# Side-chain changes in a minibinder against a PE domain protein

The target is a PE domain-containing protein from an unclassified Pseudonocardia, and the sequence used may be just one domain of it. Its binding site is a largely helical surface that mixes nonpolar, polar and charged side chains.

Target sequence: MSPSAAPSLNNLISQVSPDNVLSVGRSLAQQAEAIRAALQNALGCTVGPCGEDPISGMATPVFDEKFAAIIDRHMAHRAELEQAVTSLRAVASSYRIDEAAIERSFRI

Starting binder, 74 residues in three helices: MNIKELLKKLDEMTDTLEDIISLLANSNDGISKEEIKEILKLLDDYADISYEVFDFLGFYSPPEKRRKIRERFE

The two are predicted to dock like this:
């Protein structure tokens, strides 16, 4: 067996069936939307001053680095979920599920 | 990990980020040392959950990305 160069969605796909693919796809689309909404909120955030002492001032750059990294990771999770939803649309189609039903299930 | 666990981890990941946002929103006049410690813990909690999700879905976050982010602040 040869692994694909694409993300290893095999863990997800091996656990879906005609009975759950629409429900799983909808749940992942809802999670991607929740991530998008949380990112929208985070884009307006700034770290307030951490008091006036030197220790508080020195802590802010470390916090900014960690927070920026988490934002980047949350964006990556949104992208991976959007790819997973796209793959589940193809899987549902391969089960011969009607395209209109797939679109109704995956609509947020 | 199974799909139920994945969905729970995704909820927890987003909830953790939203907790951080709430603490930041409440610190407009300054942030205490105790609040910084809580936010740093939440950031670490997020990272732990995030690694599990990446591992399951196959979107591993390579060390090169982490190194570049750190260098951006230098």
């Amino acid at each position: 067996m040869s692994p694909s160069a694409a993300p290893s969605l095999n863990n997800l796909i091996s656990q879906v069936s005609p009975d759950n693919v629409l429900s799983v796809g909808r749940s992942l689309a809802q999670q991607a939307e929740a991530i998008r909404a949380a990112l929208q909120n985070a884009l307006g955030c700034t770290v307030g001053p951490c008091g006036e002492d030197p220790i508080s001032g020195m802590a802010t750059p470390v916090f900014d680095e960690k927070f920026a990294a988490i934002i980047d990771r949350h964006m990556a999770h949104r992208a991976e979920l959007e790819q997973a939803v796209t793959s589940l649309r193809a899987v549902a189609s391969s089960y011969r599920i009607d395209e209109a039903a797939i679109e109704r299930s995956f609509r947020i | 990990m199974n799909i139920k666990e994945l969905l729970k981890k995704l909820d927890e990941m987003t909830d953790t980020l939203e907790d951080i946002i709430s603490l930041l929103a409440n610190s407009n006049d300054g942030i205490s040392k105790e609040e910084i410690k809580e936010i740093l813990k939440l950031l670490d909690d997020y990272a732990d959950i995030s690694y599990e999700v990446f591992d399951f879905l196959g979107f591993y976050s390579p060390p090169e990305k982490r190194r570049k982010i750190r260098e951006r602040f230098e």

All structures and binding outcomes here come from computational prediction, not from measurement. Each variant is made from the best design so far, called the reference, and compared with it. Changes always name binder residues.

## 1. F73V

F73V is predicted to leave affinity for the target as it is. Binder position 73 lies in helix 3, where neither phenylalanine nor the smaller valine keeps up a contact with the target. The starting design remains the reference.

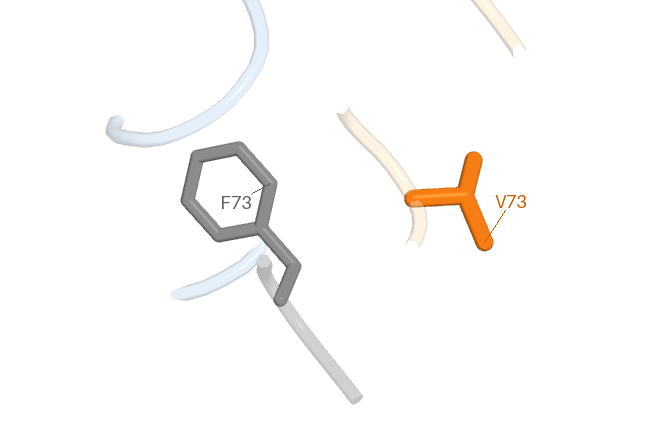
F73V with the old binder overlaid on the new pose, the old side chain gray and the new one orange; target residues, blue in the close-ups, are too distant to appear here. Here and below, any dashes link polar atoms that lie close in one sampled model; the discussion ignores those that don't recur across predictions.

## 2. F73P

F73P has a neutral influence on modelled binding. Proline tends to disturb helices, but here, like phenylalanine, it stays clear of the target. Binder L57 picks up contacts with target L9 and L12 without a net benefit, and the change is not kept.

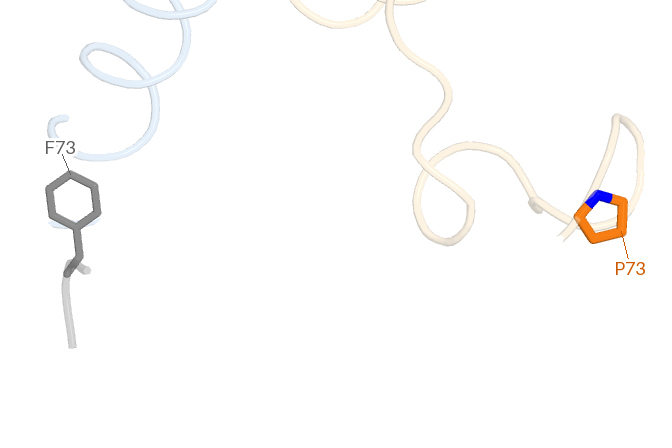
F73P with the old binder overlaid, and no target residue near enough to draw.

## 3. F59H

The prediction for F59H is no change in binding. In the loop after binder helix 2, F59 rests against target E80 and Q83, whereas histidine only grazes target S8. The phenylalanine contacts therefore seem to contribute little, and the reference stands.

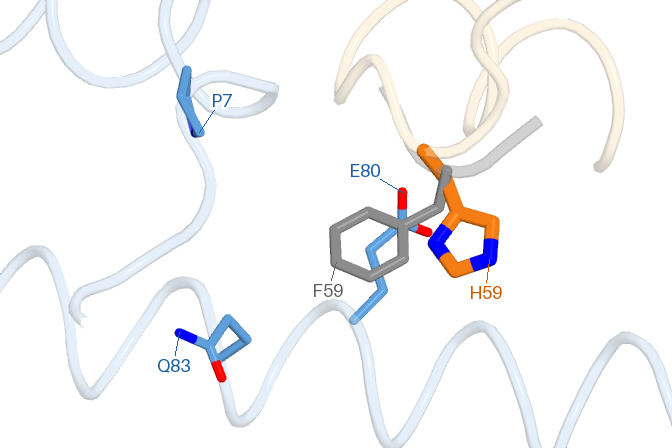
F59H beside target P7, E80 and Q83.

## 4. F73A

The F73A variant is expected to bind about as well as the reference. Alanine removes the aromatic ring altogether, but that ring has no lasting target contact to lose in the starting design. The change is not carried forward.

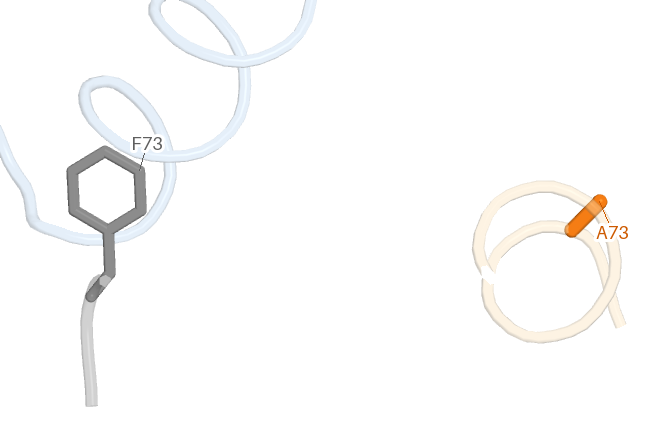
F73A with the old binder overlaid, and no target residue in range.

## 5. I31L + Y46H + R72L

With I31L + Y46H + R72L, predicted recognition of the target is far poorer. Binder Y46, in helix 2, lies against target I70 and H74 and hydrogen-bonds to H74, including its backbone. The shorter histidine still meets H74 but loses I70 and the backbone bond. Leucine at loop position 31 gives up target C50, while leucine at 72 newly reaches target K66.

The binder also moves, separating its M13, L17 and L43 from target H74, I71 and F63, respectively. Losing tyrosine's reach is a plausible cause, though the three changes cannot be separated. None is kept.

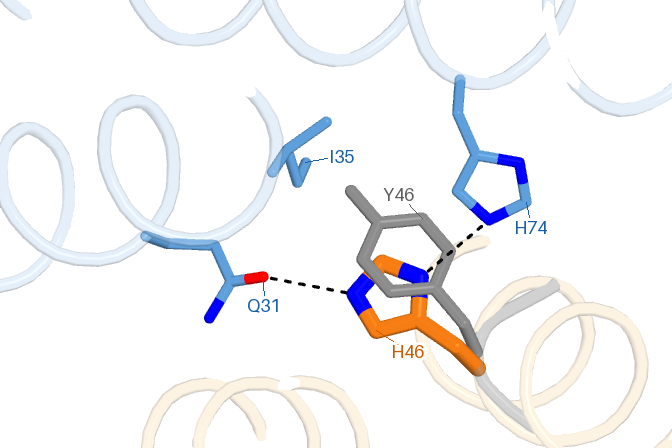
Y46H near target Q31, I35 and H74, with the old binder overlaid.

## 6. M1S + I31F + V53I

M1S + I31F + V53I is predicted to weaken affinity greatly. In the reference, the backbone of binder M1 hydrogen-bonds to target Q15, I31 touches target C50, and V53 in helix 2 touches target H77. The variant cannot be placed reliably on the target, so there are no new contacts to explain the loss. The reference is unchanged.

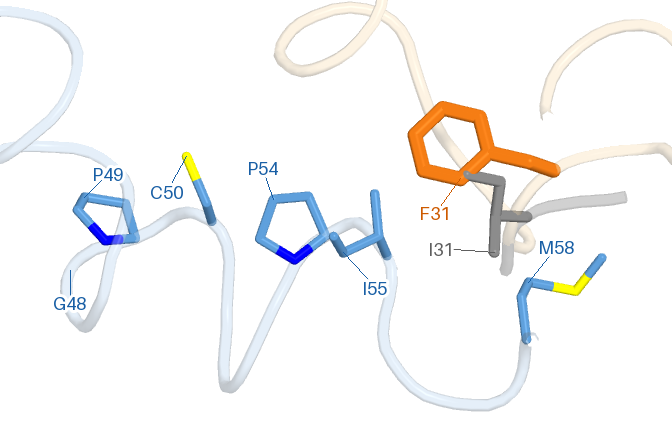
I31F near target C50, P54, I55 and M58.

## 7. F54D

F54D favors binding in the model. Binder F54, in helix 2, spreads its ring across target R73, A76, H77 and E80, a mostly polar patch. Aspartate trades those contacts for a salt bridge with R73. Binder S61 also gains a hydrogen bond to that arginine, while the backbone of binder A47 loses one.

Pairing with the positive charge appears to be worth more than covering the patch with a ring, even though aspartate sits near the negative target E80. This variant becomes the reference.

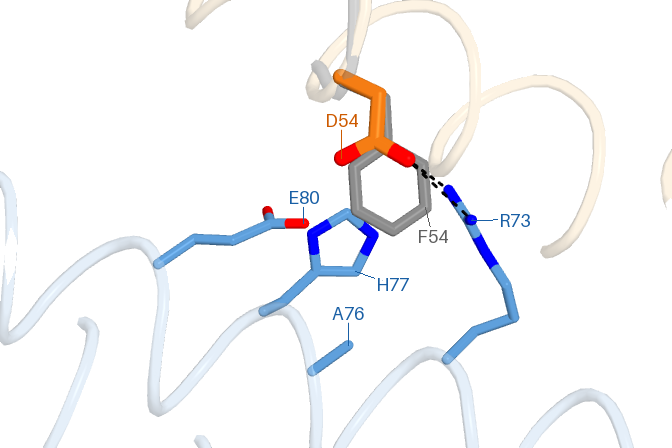
F54D among target R73, A76, H77 and E80.

## 8. M13E

For M13E, the computed result is no change in binding. Binder M13, in helix 1, lies against target H74 and H77, and glutamate hydrogen-bonds to both. Binder D54 also gains a bond to H77, but binder S50 loses its hold there. The exchanges may roughly cancel, and methionine stays.

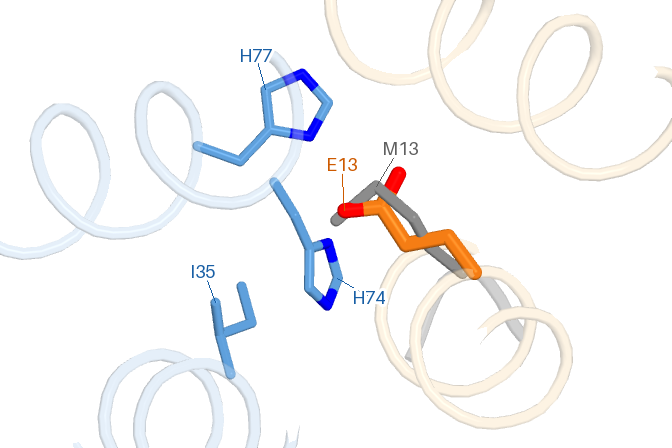
M13E beside target I35, H74 and H77.

## 9. L10R + E18I + I20T

The L10R + E18I + I20T variant is predicted to bind far worse. All three positions are in binder helix 1. In the reference, L10 meets target Q31 and L81, E18 meets target A38, and I20 meets target F67.

No trustworthy binding arrangement emerges for the variant. A charge beside L81 and a smaller, polar residue beside F67 could each spoil hydrophobic packing, but neither is tested alone. The changes are dropped.

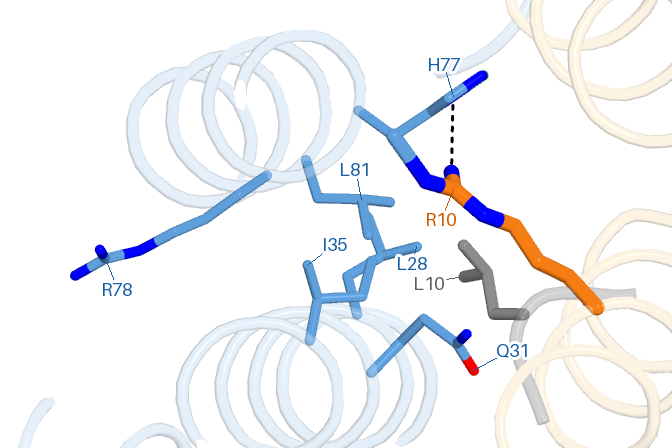
L10R surrounded by target L28, Q31, I35, H77, R78 and L81.

## 10. F59L

With F59L, modelled recognition of the target matches the reference. Binder F59 now touches target P7, E80 and Q83, whereas leucine touches A76 and E80. The binder resettles slightly: its L7 gains target L28 and Q31, while its D11 and S50 lose hydrogen bonds to target Q31 and H77. Again the ring at 59 seems dispensable, but the reference stands.

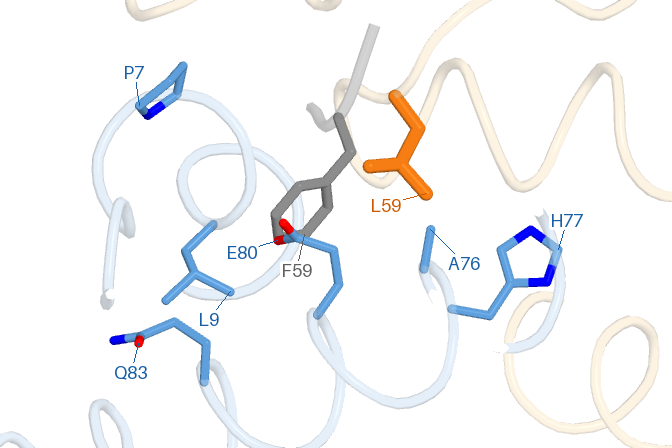
F59L near target P7, A76, E80 and Q83.

## 11. I21Y + L24H + Y46W

I21Y + L24H + Y46W sharply lowers predicted affinity. In binder helix 1, tyrosine at 21 keeps target A42 but loses N41. Histidine at 24 touches target M58 in place of the nonpolar P54, F63 and F67 that leucine reaches. Tryptophan at 46 retains target I70, R73 and H74 and adds H77, yet makes none of tyrosine's hydrogen bonds.

Both the lost nonpolar contacts and the lost bonds may contribute, and a larger ring does not rescue the combination. It is not kept.

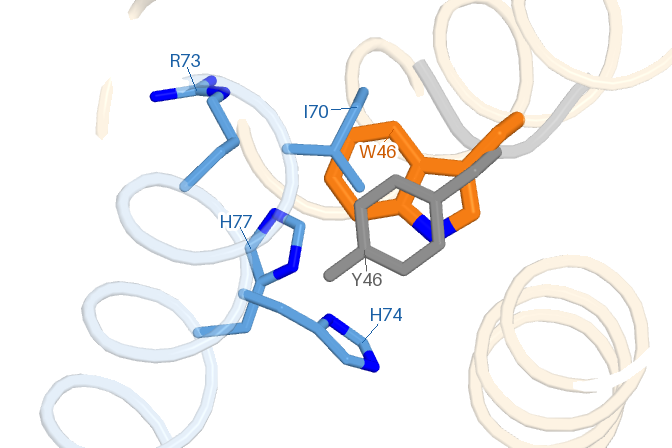
Y46W against target I70, R73, H74 and H77.

## 12. F73L

F73L neither favors nor disfavors predicted binding. In the current reference, binder F73 does reach the target, at V62 and K66, and leucine loses both contacts. A salt bridge from binder R72 to target E65 also disappears. These helix 3 contacts seem to be peripheral, and the reference stays.

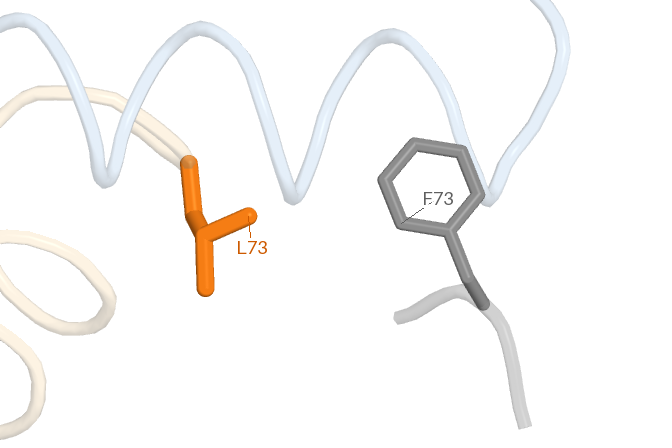
F73L with the old binder overlaid, and no target residue close enough to show.

## 13. I20Q + Y46A + F56M

The prediction for I20Q + Y46A + F56M is a loss in binding, with the binder lying differently on the target. Position 20 moves from target F67 to I70. Alanine at 46 sits by target Q31 and A34, having left H74. Position 56, at the end of helix 2, trades target N11 and L12 for N20, S23 and V24.

Removing two aromatic side chains and making position 20 polar may leave too little to hold the original arrangement. None of the changes is retained.

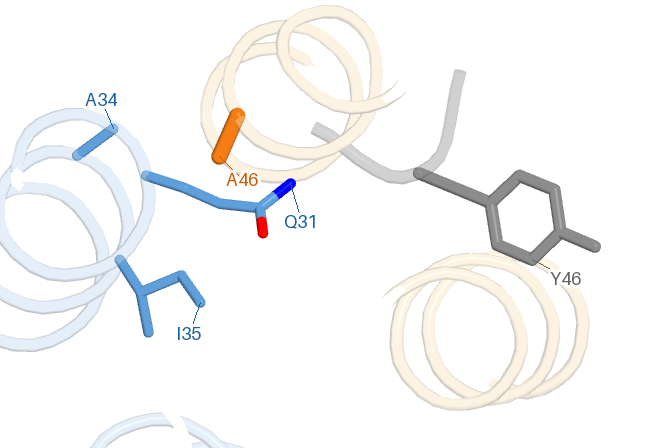
Y46A near target Q31, A34 and I35, with the old binder overlaid.

## 14. N28L + I31T + D54I

The N28L + I31T + D54I variant is expected to bind worse. In the loop after binder helix 1, position 28 swaps a glancing contact with target E52 for one with C50, and threonine at 31 loses target P54. Isoleucine at 54 touches target H77 but cannot form the salt bridge with target R73. Binder S50 and S61 lose their hydrogen bonds to R73 too.

The result fits a preference for an acid at 54, although the loop changes may share responsibility. The reference keeps D54.

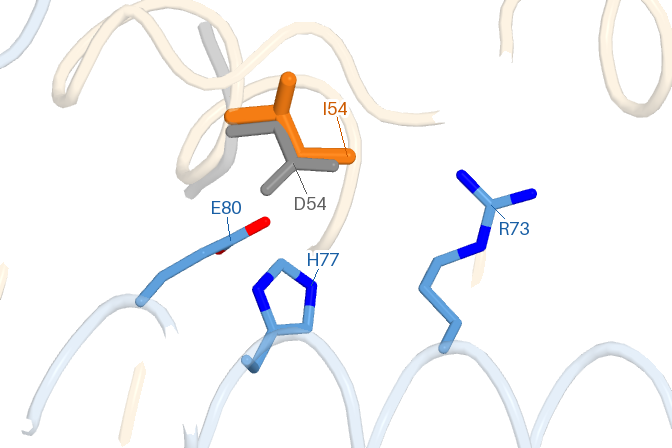
D54I beside target R73, H77 and E80.

## 15. D54E + F59D + I69L

With D54E + F59D + I69L, predicted recognition of the target improves. Glutamate at 54 preserves the salt bridge with target R73, and its charge no longer lies close to target E80. Aspartate at 59 only brushes target A5, P7 and E80. In helix 3, position 69 exchanges a backbone hydrogen bond to target K66 for a nonpolar contact with target M75.

The longer acid may relieve repulsion, and leucine may add useful packing, but no single change can be credited. All three pass into the new reference.

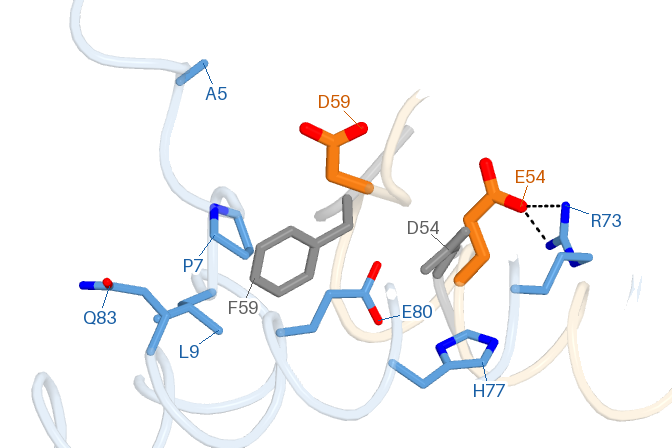
F59D and D54E near target A5, P7, R73, H77 and E80.

## 16. R72K

R72K leaves computed affinity about where it is. Both side chains are positive, and in this reference neither makes a persistent target contact from binder helix 3. Arginine is retained.

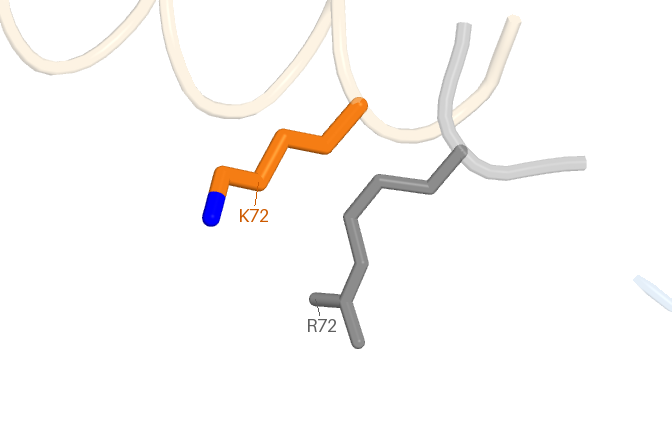
R72K with the old binder overlaid, and no target residue near enough to appear.

## 17. Y60H

Y60H has a neutral effect on predicted binding. Binder Y60, in the loop after helix 2, rests on target R73 and A76, while histidine makes only slight contact with target E80. Like its neighbor at 59, this ring seems to add little. The reference stands.

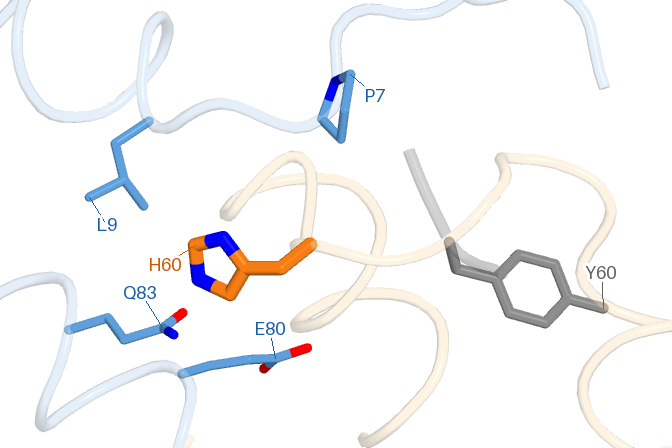
Y60H near target P7, L9, E80 and Q83, with the old binder overlaid.

## 18. D11N + V53S + L69P

For D11N + V53S + L69P, the model predicts a large loss in binding. Asparagine at 11, in helix 1, lacks aspartate's hydrogen bond to target Q31. Serine at 53 loses target H77, and proline at 69 loses target M75 and may distort helix 3. The binder is displaced, and its M13 and F56 part from target H74 and N11. With contacts lost on all three helices, the cause cannot be narrowed to one change, and none is kept.

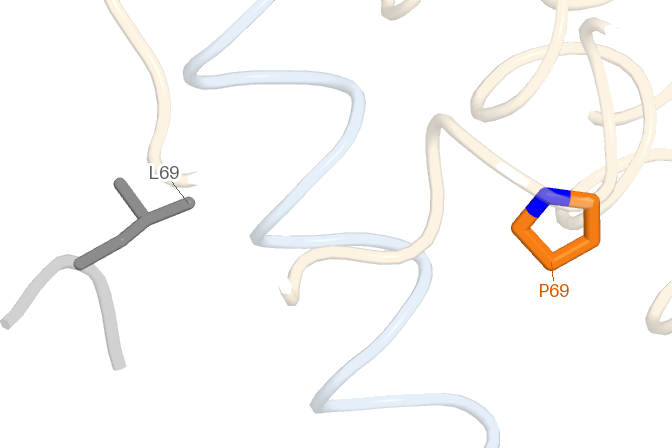
L69P with the old binder overlaid, and no target residue within drawing range.

## The resulting design

The best design is variant 15, which differs from the start by F54E + F59D + I69L. It is predicted to bind better than the starting design, with a confidently modelled interface.

Final sequence: MNIKELLKKLDEMTDTLEDIISLLANSNDGISKEEIKEILKLLDDYADISYEVEDFLGDYSPPEKRRKLRERFE

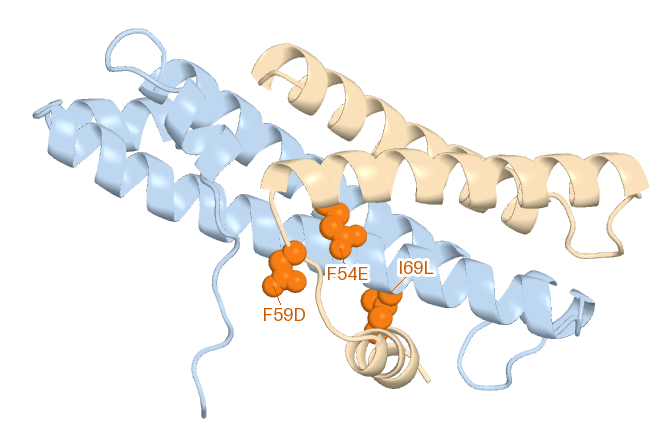
The final complex, with the target pale blue, the binder pale orange and the side chains that differ from the start as orange spheres.

## What this target wants from a binder

The predictions favor an acidic side chain at binder position 54, paired with target R73. Aspartate is the one change that helps on its own, while glutamate, with its charge clear of target E80, belongs to the best combination.

Binder helices 1 and 2 carry most of the interface. The models favor keeping nonpolar L10 against target L81, and I20, L24 and L43 around target F63 and F67. They also favor Y46 for its ring and its hydrogen bonds at target H74, D11 bonded to target Q31, V53 against target H77, and F56 beside target N11 and L12. The evidence is indirect: L43 is never varied, and the others are changed only in combinations.

Binder positions 59, 60, 72 and 73 tolerate the single changes tried, and 13 accepts methionine or glutamate, all without predicted gain. The predictions argue against a hydrophobic residue at 54, and more tentatively against replacing Y46 or putting polar side chains into the nonpolar face of helix 1.